The starting design is a 71-residue minibinder modelled against a PepSY domain-containing protein from Pseudomonadota.

Target: MALAAVWAAASGLAGFLSLQTANAATPATRNCTMDAIKQSICIYEAILADVDKNYPMRGGGGIGRIVQNSTTSYSIYILQEEREDVRKYTVQVDPKGKVTILSVTEETITH

Starting binder: EEVIEIKGLDYPLDPFAVLDKAKELAEKGGYYLFAIEILYSKKNGKPDMVIFYFYTESGEPKIFRVKIKQN

Predicted starting complex, target first:
Amino acid sequence: MALAAVWAAASGLAGFLSLQTANAATPATRNCTMDAIKQSICIYEAILADVDKNYPMRGGGGIGRIVQNSTTSYSIYILQEEREDVRKYTVQVDPKGKVTILSVTEETITH
Amino acid sequence: EEVIEIKGLDYPLDPFAVLDKAKELAEKGGYYLFAIEILYSKKNGKPDMVIFYFYTESGEPKIFRVKIKQN
Repeated sequence: MALAAVWAAASGLAGFLSLQTANAATPATRNCTMDAIKQSICIYEAILADVDKNYPMRGGGGIGRIVQNSTTSYSIYILQEEREDVRKYTVQVDPKGKVTILSVTEETITH
Repeated sequence: EEVIEIKGLDYPLDPFAVLDKAKELAEKGGYYLFAIEILYSKKNGKPDMVIFYFYTESGEPKIFRVKIKQN
């Protein structure tokens, strides 16, 4: 996997925190291994919780994949019988690790 | 790419249990979660495998394939 862009996506956990100030990320150094690992997972927890609460699965459906698009953007793909629903999440992680969903956009791919 | 077959997810598949497995793998290896993919059997439509996509601190990919036990 030659995903050099992954570093930008991977630092999204700490990168957003640095965006809260022009003095930026200096204390977070964004690559704190244990904090960053926990943050990378907690974002997926928040997305799954939102889906579970706000998107009742329809008959025959199931989660196909959840993917990090960038440091602040994540997509969950939900498979249905003749379509795929995509929910694209924009998230914020505060210095205490609280994940806030700022927006959700939905797209349906029909075939 | 490294593929490791690990048991530990039961049918029916609970998405939060999938994430708990991701936490276990990430904590043990020091990996960052990049993506989760659930594969469904073409024969019966049930989920039969979960693929965890991680990367390491050096940016190398780590991929785990976890088979979902049927019945």

The binder's first helix lies along a target helix, with binder Leu19 against target Tyr44, Glu45 and Leu48. Its second strand pairs with a target strand, hydrogen-bonding to the backbone at Gly64, Ile66 and Gln68. All structures and outcomes here are computed, and none has been confirmed by experiment. Each variant carries swaps in the binder and is compared with the parent, the best design so far.

Problem. Would the L19W, G30A, E37R variant bind more weakly than the parent, or more strongly?

Solution. Much more weakly, by prediction. Binder Trp19 keeps leucine's contacts and adds target Ile41, but the binder shifts, perhaps to fit the larger ring. Binder Arg37 puts a positive charge beside target Arg65, while binder Ala30 makes no lasting contact. Bulk or repulsion could be responsible.

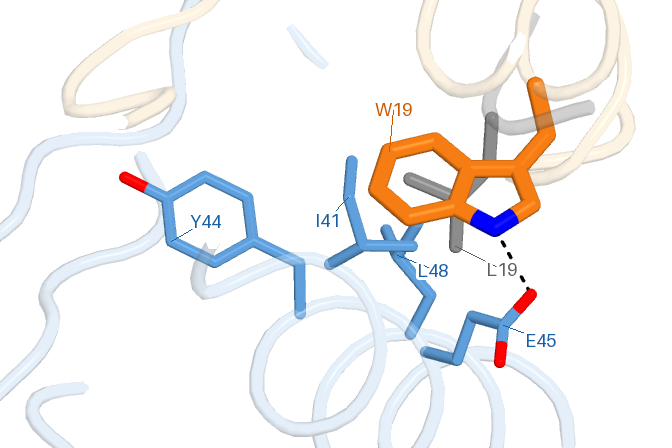
L19W beside target Ile41, Tyr44, Glu45 and Leu48, with the old side chain gray, the new one orange and target residues blue. Each close-up shows one of several predicted models, with close polar atoms joined by dashes; some don't hold up in repeat predictions, and the text doesn't count them.

Problem. How do K23E and F34Y affect the favourability of binding?

Solution. It is predicted to rise, and this variant becomes the parent. Binder position 23 trades a salt bridge with target Glu45 for bridges with target Arg30 and Lys38. In the shifted pose, binder Asp20 also pairs with that arginine and Glu27 with that lysine, suggesting that an acidic helix face suits this basic patch. Binder Tyr34 keeps its backbone bonds to target Tyr44 and Gln68. Neither swap is tested alone.

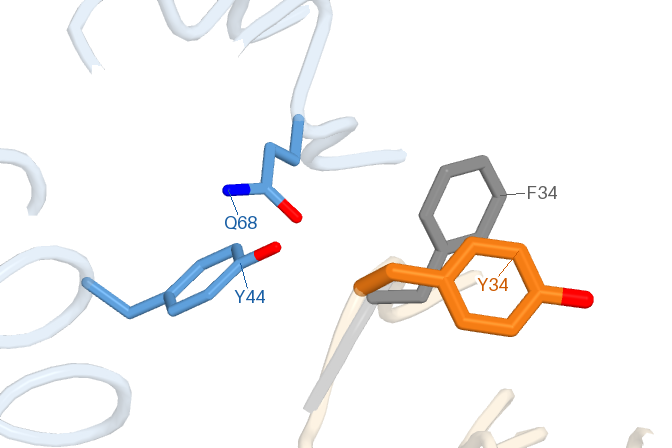
F34Y near target Tyr44 and Gln68, with the old binder laid onto the new pose.

Problem. Are Y34K and K46R good or bad news for binding?

Solution. Good news in the model, and both are carried forward. Binder Lys34 retains the backbone bonds and adds a hydrogen bond to the backbone of target Gln68, while binder Leu33 gains one to target Tyr44. A flexible polar side chain may suit this strand edge. Binder position 46, in a loop, stays off the target, though an indirect effect is possible.

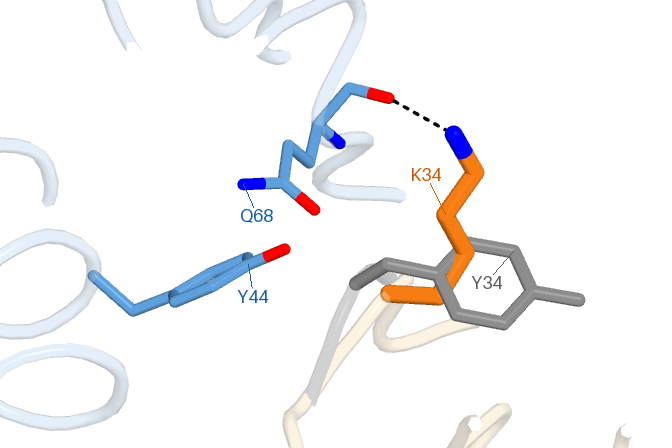
Y34K near target Tyr44 and Gln68, with the old binder laid onto the new pose.

Problem. Is the L19Y, E37N variant a weaker or stronger partner?

Solution. Far weaker, the prediction says, and no reliable arrangement emerges. In the parent, binder Leu19 nestles against target Ile41, Glu45 and Leu48, and binder Glu37 lies against target Arg65. An oversized ring or the lost negative charge might matter, but there are no new contacts to judge by.

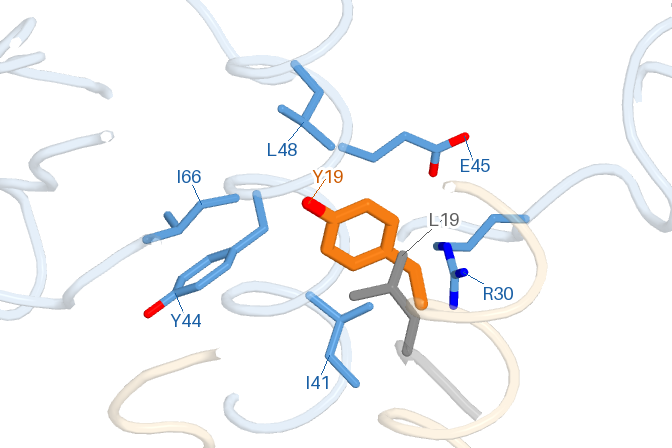
L19Y with target residues including Ile41, Tyr44, Glu45 and Leu48.

Problem. Would F16Y with A35Y weaken or strengthen binding?

Solution. Probably neither, as the two are computed to be roughly equal. Binder Phe16 touches the target's own Leu19, whereas Tyr16 meets target Glu45 and Leu48 and hydrogen-bonds to Asp52 and the Ala49 backbone. Binder Tyr35 rests on target Val67, as alanine does. The new bonds bring no net gain, and the parent stays.

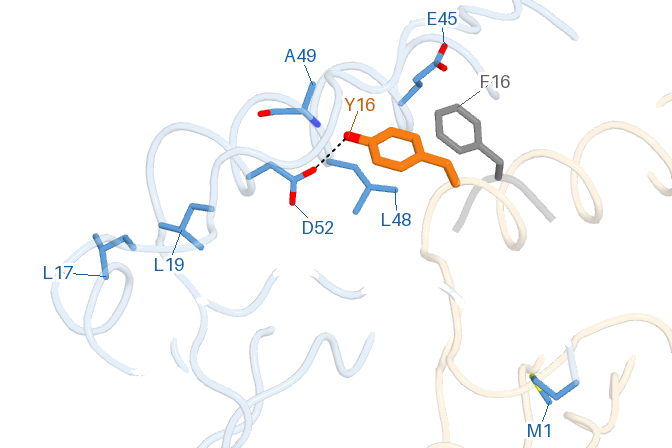
F16Y with target residues including Glu45, Leu48, Ala49 and Asp52.

Problem. What do L13Y and F16V do to the favourability of binding?

Solution. It goes down in the model. Binder Tyr13 loses leucine's contact with target Trp7. Binder Val16 gives up target Leu19 and only grazes target Arg30. Valine may be too short here, and its branched shape is also less suited to a helix.

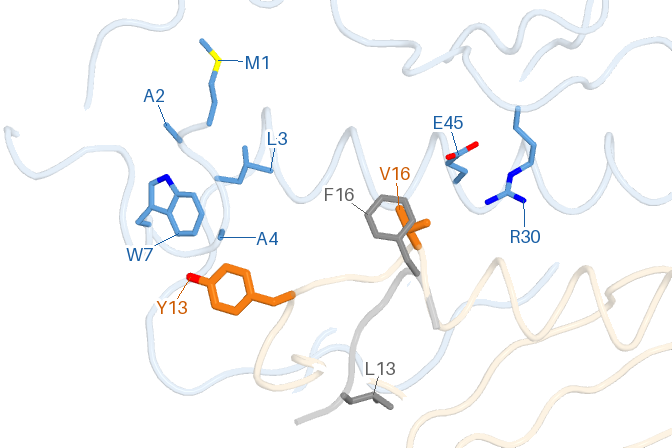
F16V and L13Y with target residues including Trp7, Arg30 and Glu45.

Problem. Are F16Y and K34S good or bad news?

Solution. Neither, by prediction, so the parent stays. Binder Tyr16 moves from target Leu19 to Glu45, this time without hydrogen bonds. Binder Ser34 loses lysine's extra bond to target Gln68 but keeps its own backbone bonds, which may be what matters most at this position.

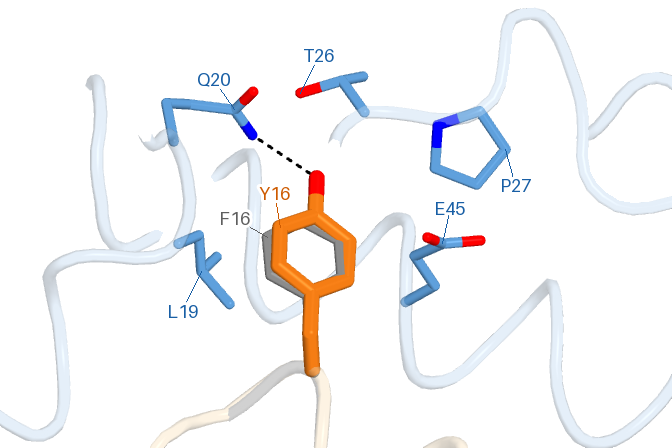
F16Y near target Leu19, Pro27 and Glu45, with the old binder laid onto the new pose.

Problem. Does the P12L, A26M variant make a weaker or stronger partner?

Solution. It is predicted to be much weaker. Binder Leu12 loses proline's contact with target Ala10, but so do variants that fare as well as the parent. Binder Met26 reaches target Ile37 and Ile41, where alanine only skims Ile37, and binder Leu33 loses Ile41. Methionine may crowd this hydrophobic patch, or removing proline may loosen the binder's loop.

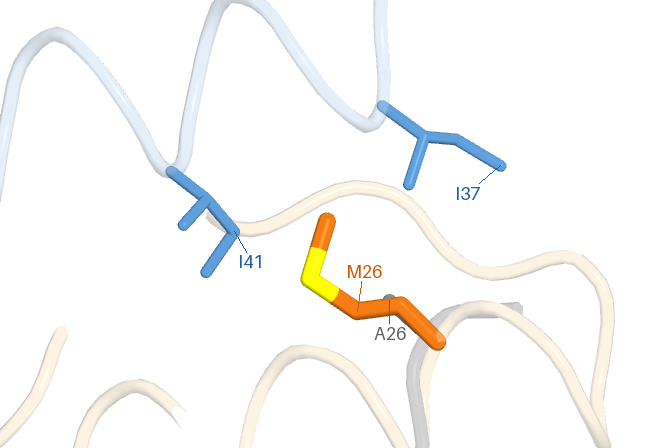
A26M beside target Ile37 and Ile41, with the old binder laid onto the new pose.

Problem. Would A35G with Y55H bind more weakly or more strongly?

Solution. About equally, in the model, and neither swap is kept. Binder Gly35 only brushes target Val67, which alanine rests against, and binder His55 loses tyrosine's hydrogen bond to target Gln68. Both contacts seem dispensable, although a new bond from binder Lys34 to Gln68 may compensate.

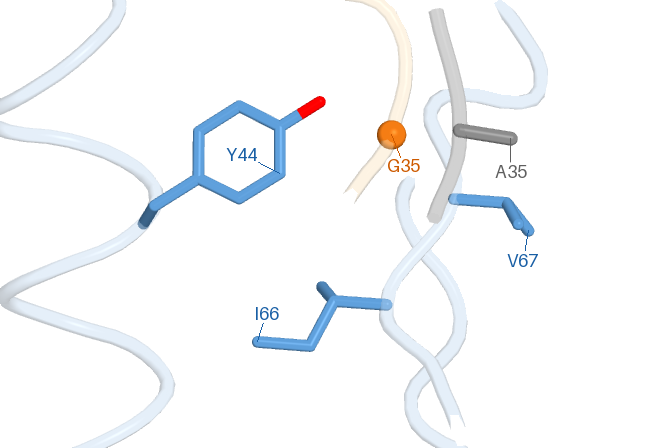
A35G near target Tyr44, Ile66 and Val67.

Problem. How does the favourability of binding respond to E27L and E37D?

Solution. It is essentially unchanged by prediction, leaving the parent in place. Binder Leu27 gives up the salt bridge with target Lys38, but escapes the like charge of target Asp35 and lies against target Ile37 and Lys38. Binder Asp37 gains a salt bridge with target Arg65. Gains and losses may cancel.

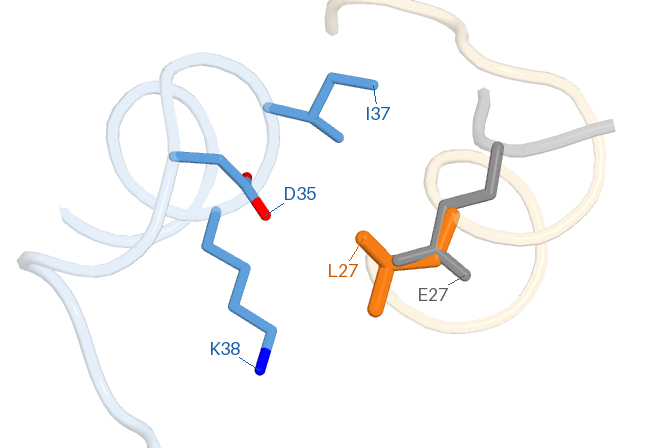
E27L beside target Asp35, Ile37 and Lys38.

Problem. Are F16I and I38R good or bad news?

Solution. Very bad news, according to the model. Binder Ile16 leaves target Leu19 and makes only glancing contacts. Binder Arg38 keeps the backbone bond to target Gly64 but loses isoleucine's hold on target Trp7 and Ile63, and binder Tyr40 lets go of target Gly62 and Ile63. A charged side chain plausibly disrupts this nonpolar cluster.

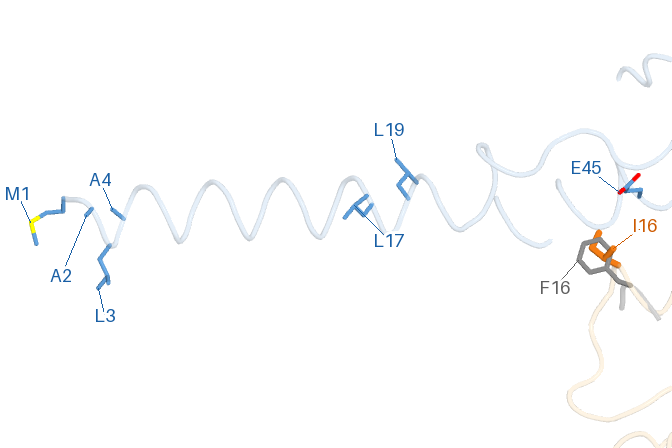
F16I with target residues including Leu17, Leu19 and Glu45.

Problem. Is the L19E, A35G variant the weaker or the stronger partner?

Solution. Far weaker by prediction, with no dependable placement on the target. Since A35G is tolerated alongside Y55H, suspicion falls on binder Glu19. It would put a negative charge next to target Glu45 and replace leucine's hydrophobic contact with target Ile41 and Leu48.

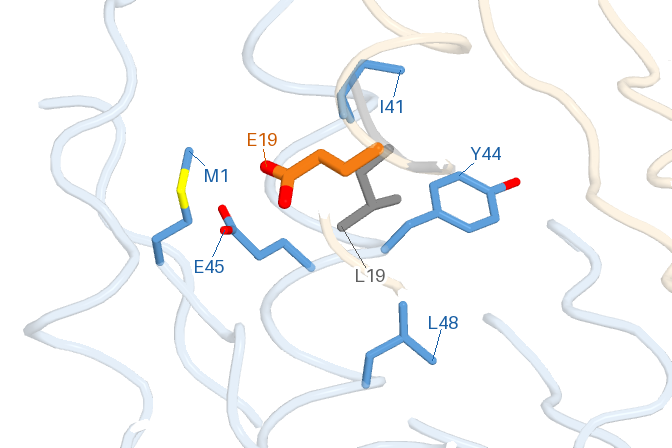
L19E near target Ile41, Tyr44, Glu45 and Leu48, with the variant laid onto the earlier design's pose.

Problem. Would L13P, L19Y and D20N weaken or strengthen binding?

Solution. They are expected to weaken it greatly. Binder Tyr19 keeps target Ile41 and Glu45 but misses Leu48, and binder Pro13 scarcely reaches target Trp7. Binder position 20 has no stable contact in either model. A ring at binder position 19 again seems a poor fit, though it is never tested alone.

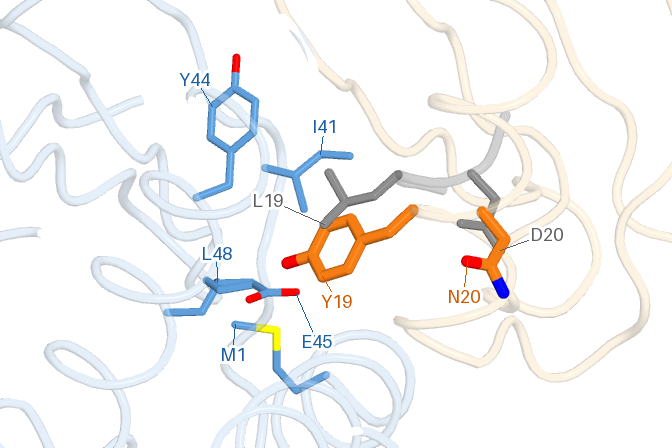
L19Y and D20N with target Ile41, Tyr44, Glu45 and Leu48.

Problem. How do P15Y, F16Y and L25V affect the favourability of binding?

Solution. It rises in the model, making this the parent. Binder Pro15 touches target Val6 and Ala8, whereas Tyr15 covers target Leu48 and Ile63 and hydrogen-bonds to the Ile63 backbone. Binder Tyr16 lies against target Pro27, Glu45 and Leu48, bonding to Asp52 and the Ala49 backbone. Binder Val25 stays off the target. Earlier F16Y variants only break even, so Tyr15 or the tyrosine pair is the likelier cause, with rings for packing and hydroxyls for bonding.

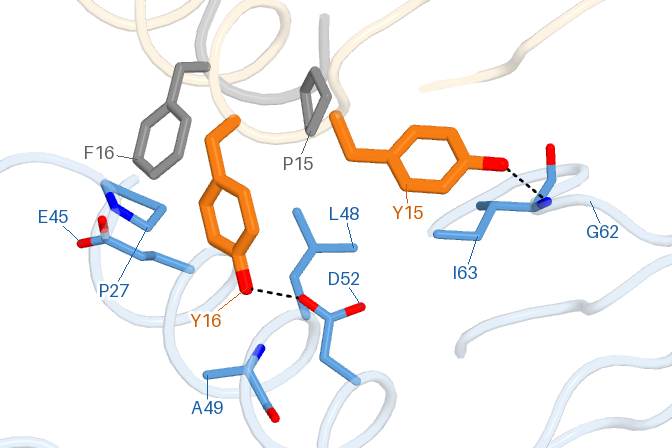
F16Y and P15Y with target residues including Leu48, Ala49, Asp52 and Ile63.

Problem. Are A26V, E27H and Y55F good or bad news?

Solution. Bad news, by prediction. Binder His27 loses the salt bridge with target Lys38 and, unlike the earlier leucine, offers no packing in return. Binder Phe55 lacks the hydroxyl that bonds to target Gln68. Binder Val26 meets target Ile37 more fully, but binder Tyr32 loses that residue and Leu33 loses target Ile41, again suggesting crowding.

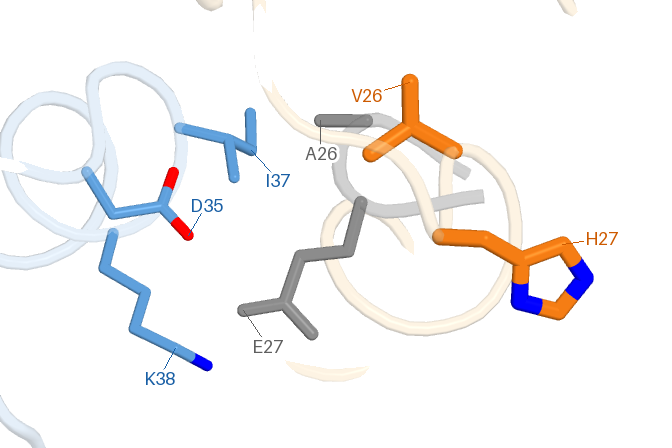
E27H and A26V near target Asp35, Ile37 and Lys38.

Problem. Is the Y16W, I36A variant a weaker or stronger partner?

Solution. Apparently neither, in the model, so the parent stands. Binder Trp16 loses tyrosine's hydrogen bonds but lies against target Leu48 and Ala49, suggesting that an aromatic ring may be enough. Binder Ala36 preserves the pairing with target Ile66, which runs through the backbone.

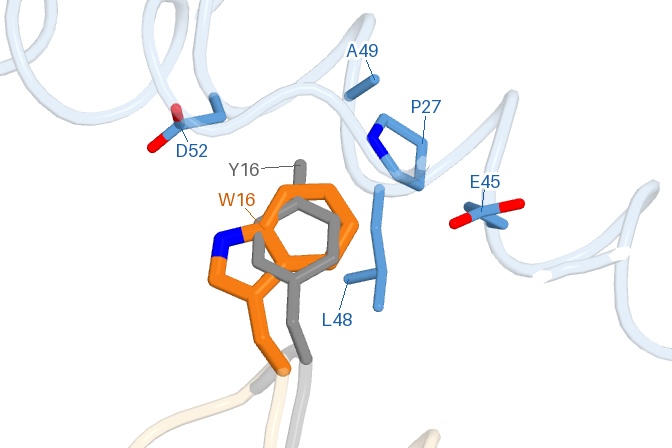
Y16W with target Pro27, Glu45, Leu48, Ala49 and Asp52.

Problem. Would E23A, G30N and L33K give weaker or stronger binding?

Solution. Much weaker, the model predicts. Binder Ala23 cannot form salt bridges with target Arg30 and Lys38. Binder Lys33 abandons leucine's seat on target Ile41 and Tyr44, and the backbone bonds from binder positions 33 and 34 to that tyrosine disappear. Binder Asn30 loses a faint contact with target Ile37. Either the lost charge pairing or the lost packing could explain the drop.

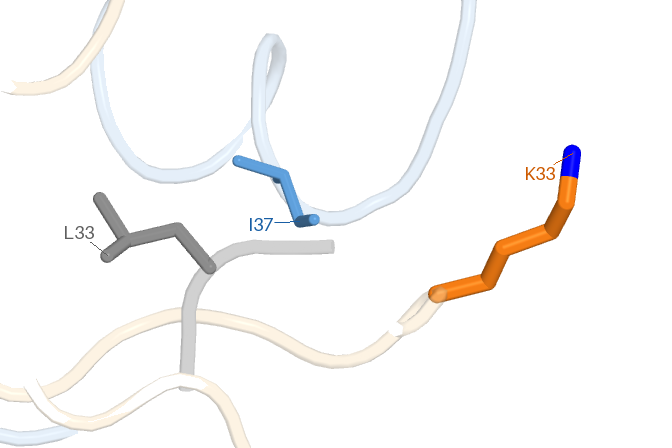
L33K near target Ile37, with the old binder laid onto the new pose.

Problem. What happens to the favourability of binding with E27D and K34F?

Solution. It is computed to fall. The shorter binder Asp27 keeps the salt bridge with target Lys38 but no longer lies against it. Binder Phe34 retains its backbone bonds but loses lysine's extra bond to target Gln68. Binder Leu33 and Tyr55 also lose their bonds to target Tyr44 and Gln68, respectively. Serine's earlier showing suggests that the ring may be more troublesome than the missing lysine bond.

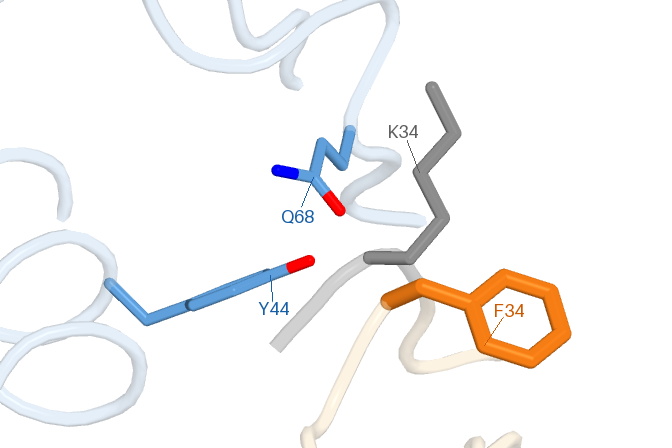
K34F beside target Tyr44 and Gln68.

The best design overall is the P15Y, F16Y, L25V variant, which also inherits K23E, K46R and lysine at binder position 34. It is predicted to bind far better than the start, with a confidently modelled interface.

Final binder: EEVIEIKGLDYPLDYYAVLDKAEEVAEKGGYYLKAIEILYSKKNGRPDMVIFYFYTESGEPKIFRVKIKQN

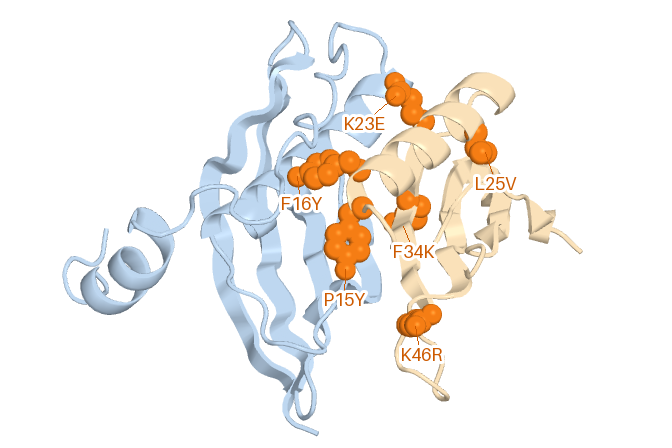
The final complex, with the target pale blue, the binder pale orange and the side chains that differ from the start as orange spheres.

Although no swap is tested alone, the predictions favor a binder that covers the target's hydrophobic surface from Ile41 to Leu48 and Ile63. That means leucine at binder positions 19 and 33, isoleucine at 38, tyrosine at 15 and an aromatic ring at 16. They also favor glutamate at binder position 23, facing target Arg30 and Lys38, and glutamate or possibly leucine at 27.

Along the binder strand, the models favor intact backbone pairing from positions 34, 36 and 38, with lysine or perhaps serine at 34 and an acid at 37 facing target Arg65. Binder positions 35 and 36 appear more forgiving. The predictions argue against rings or a negative charge at binder position 19, positive charges at 33, 37 or 38, valine or isoleucine at 16, and extra bulk at 26.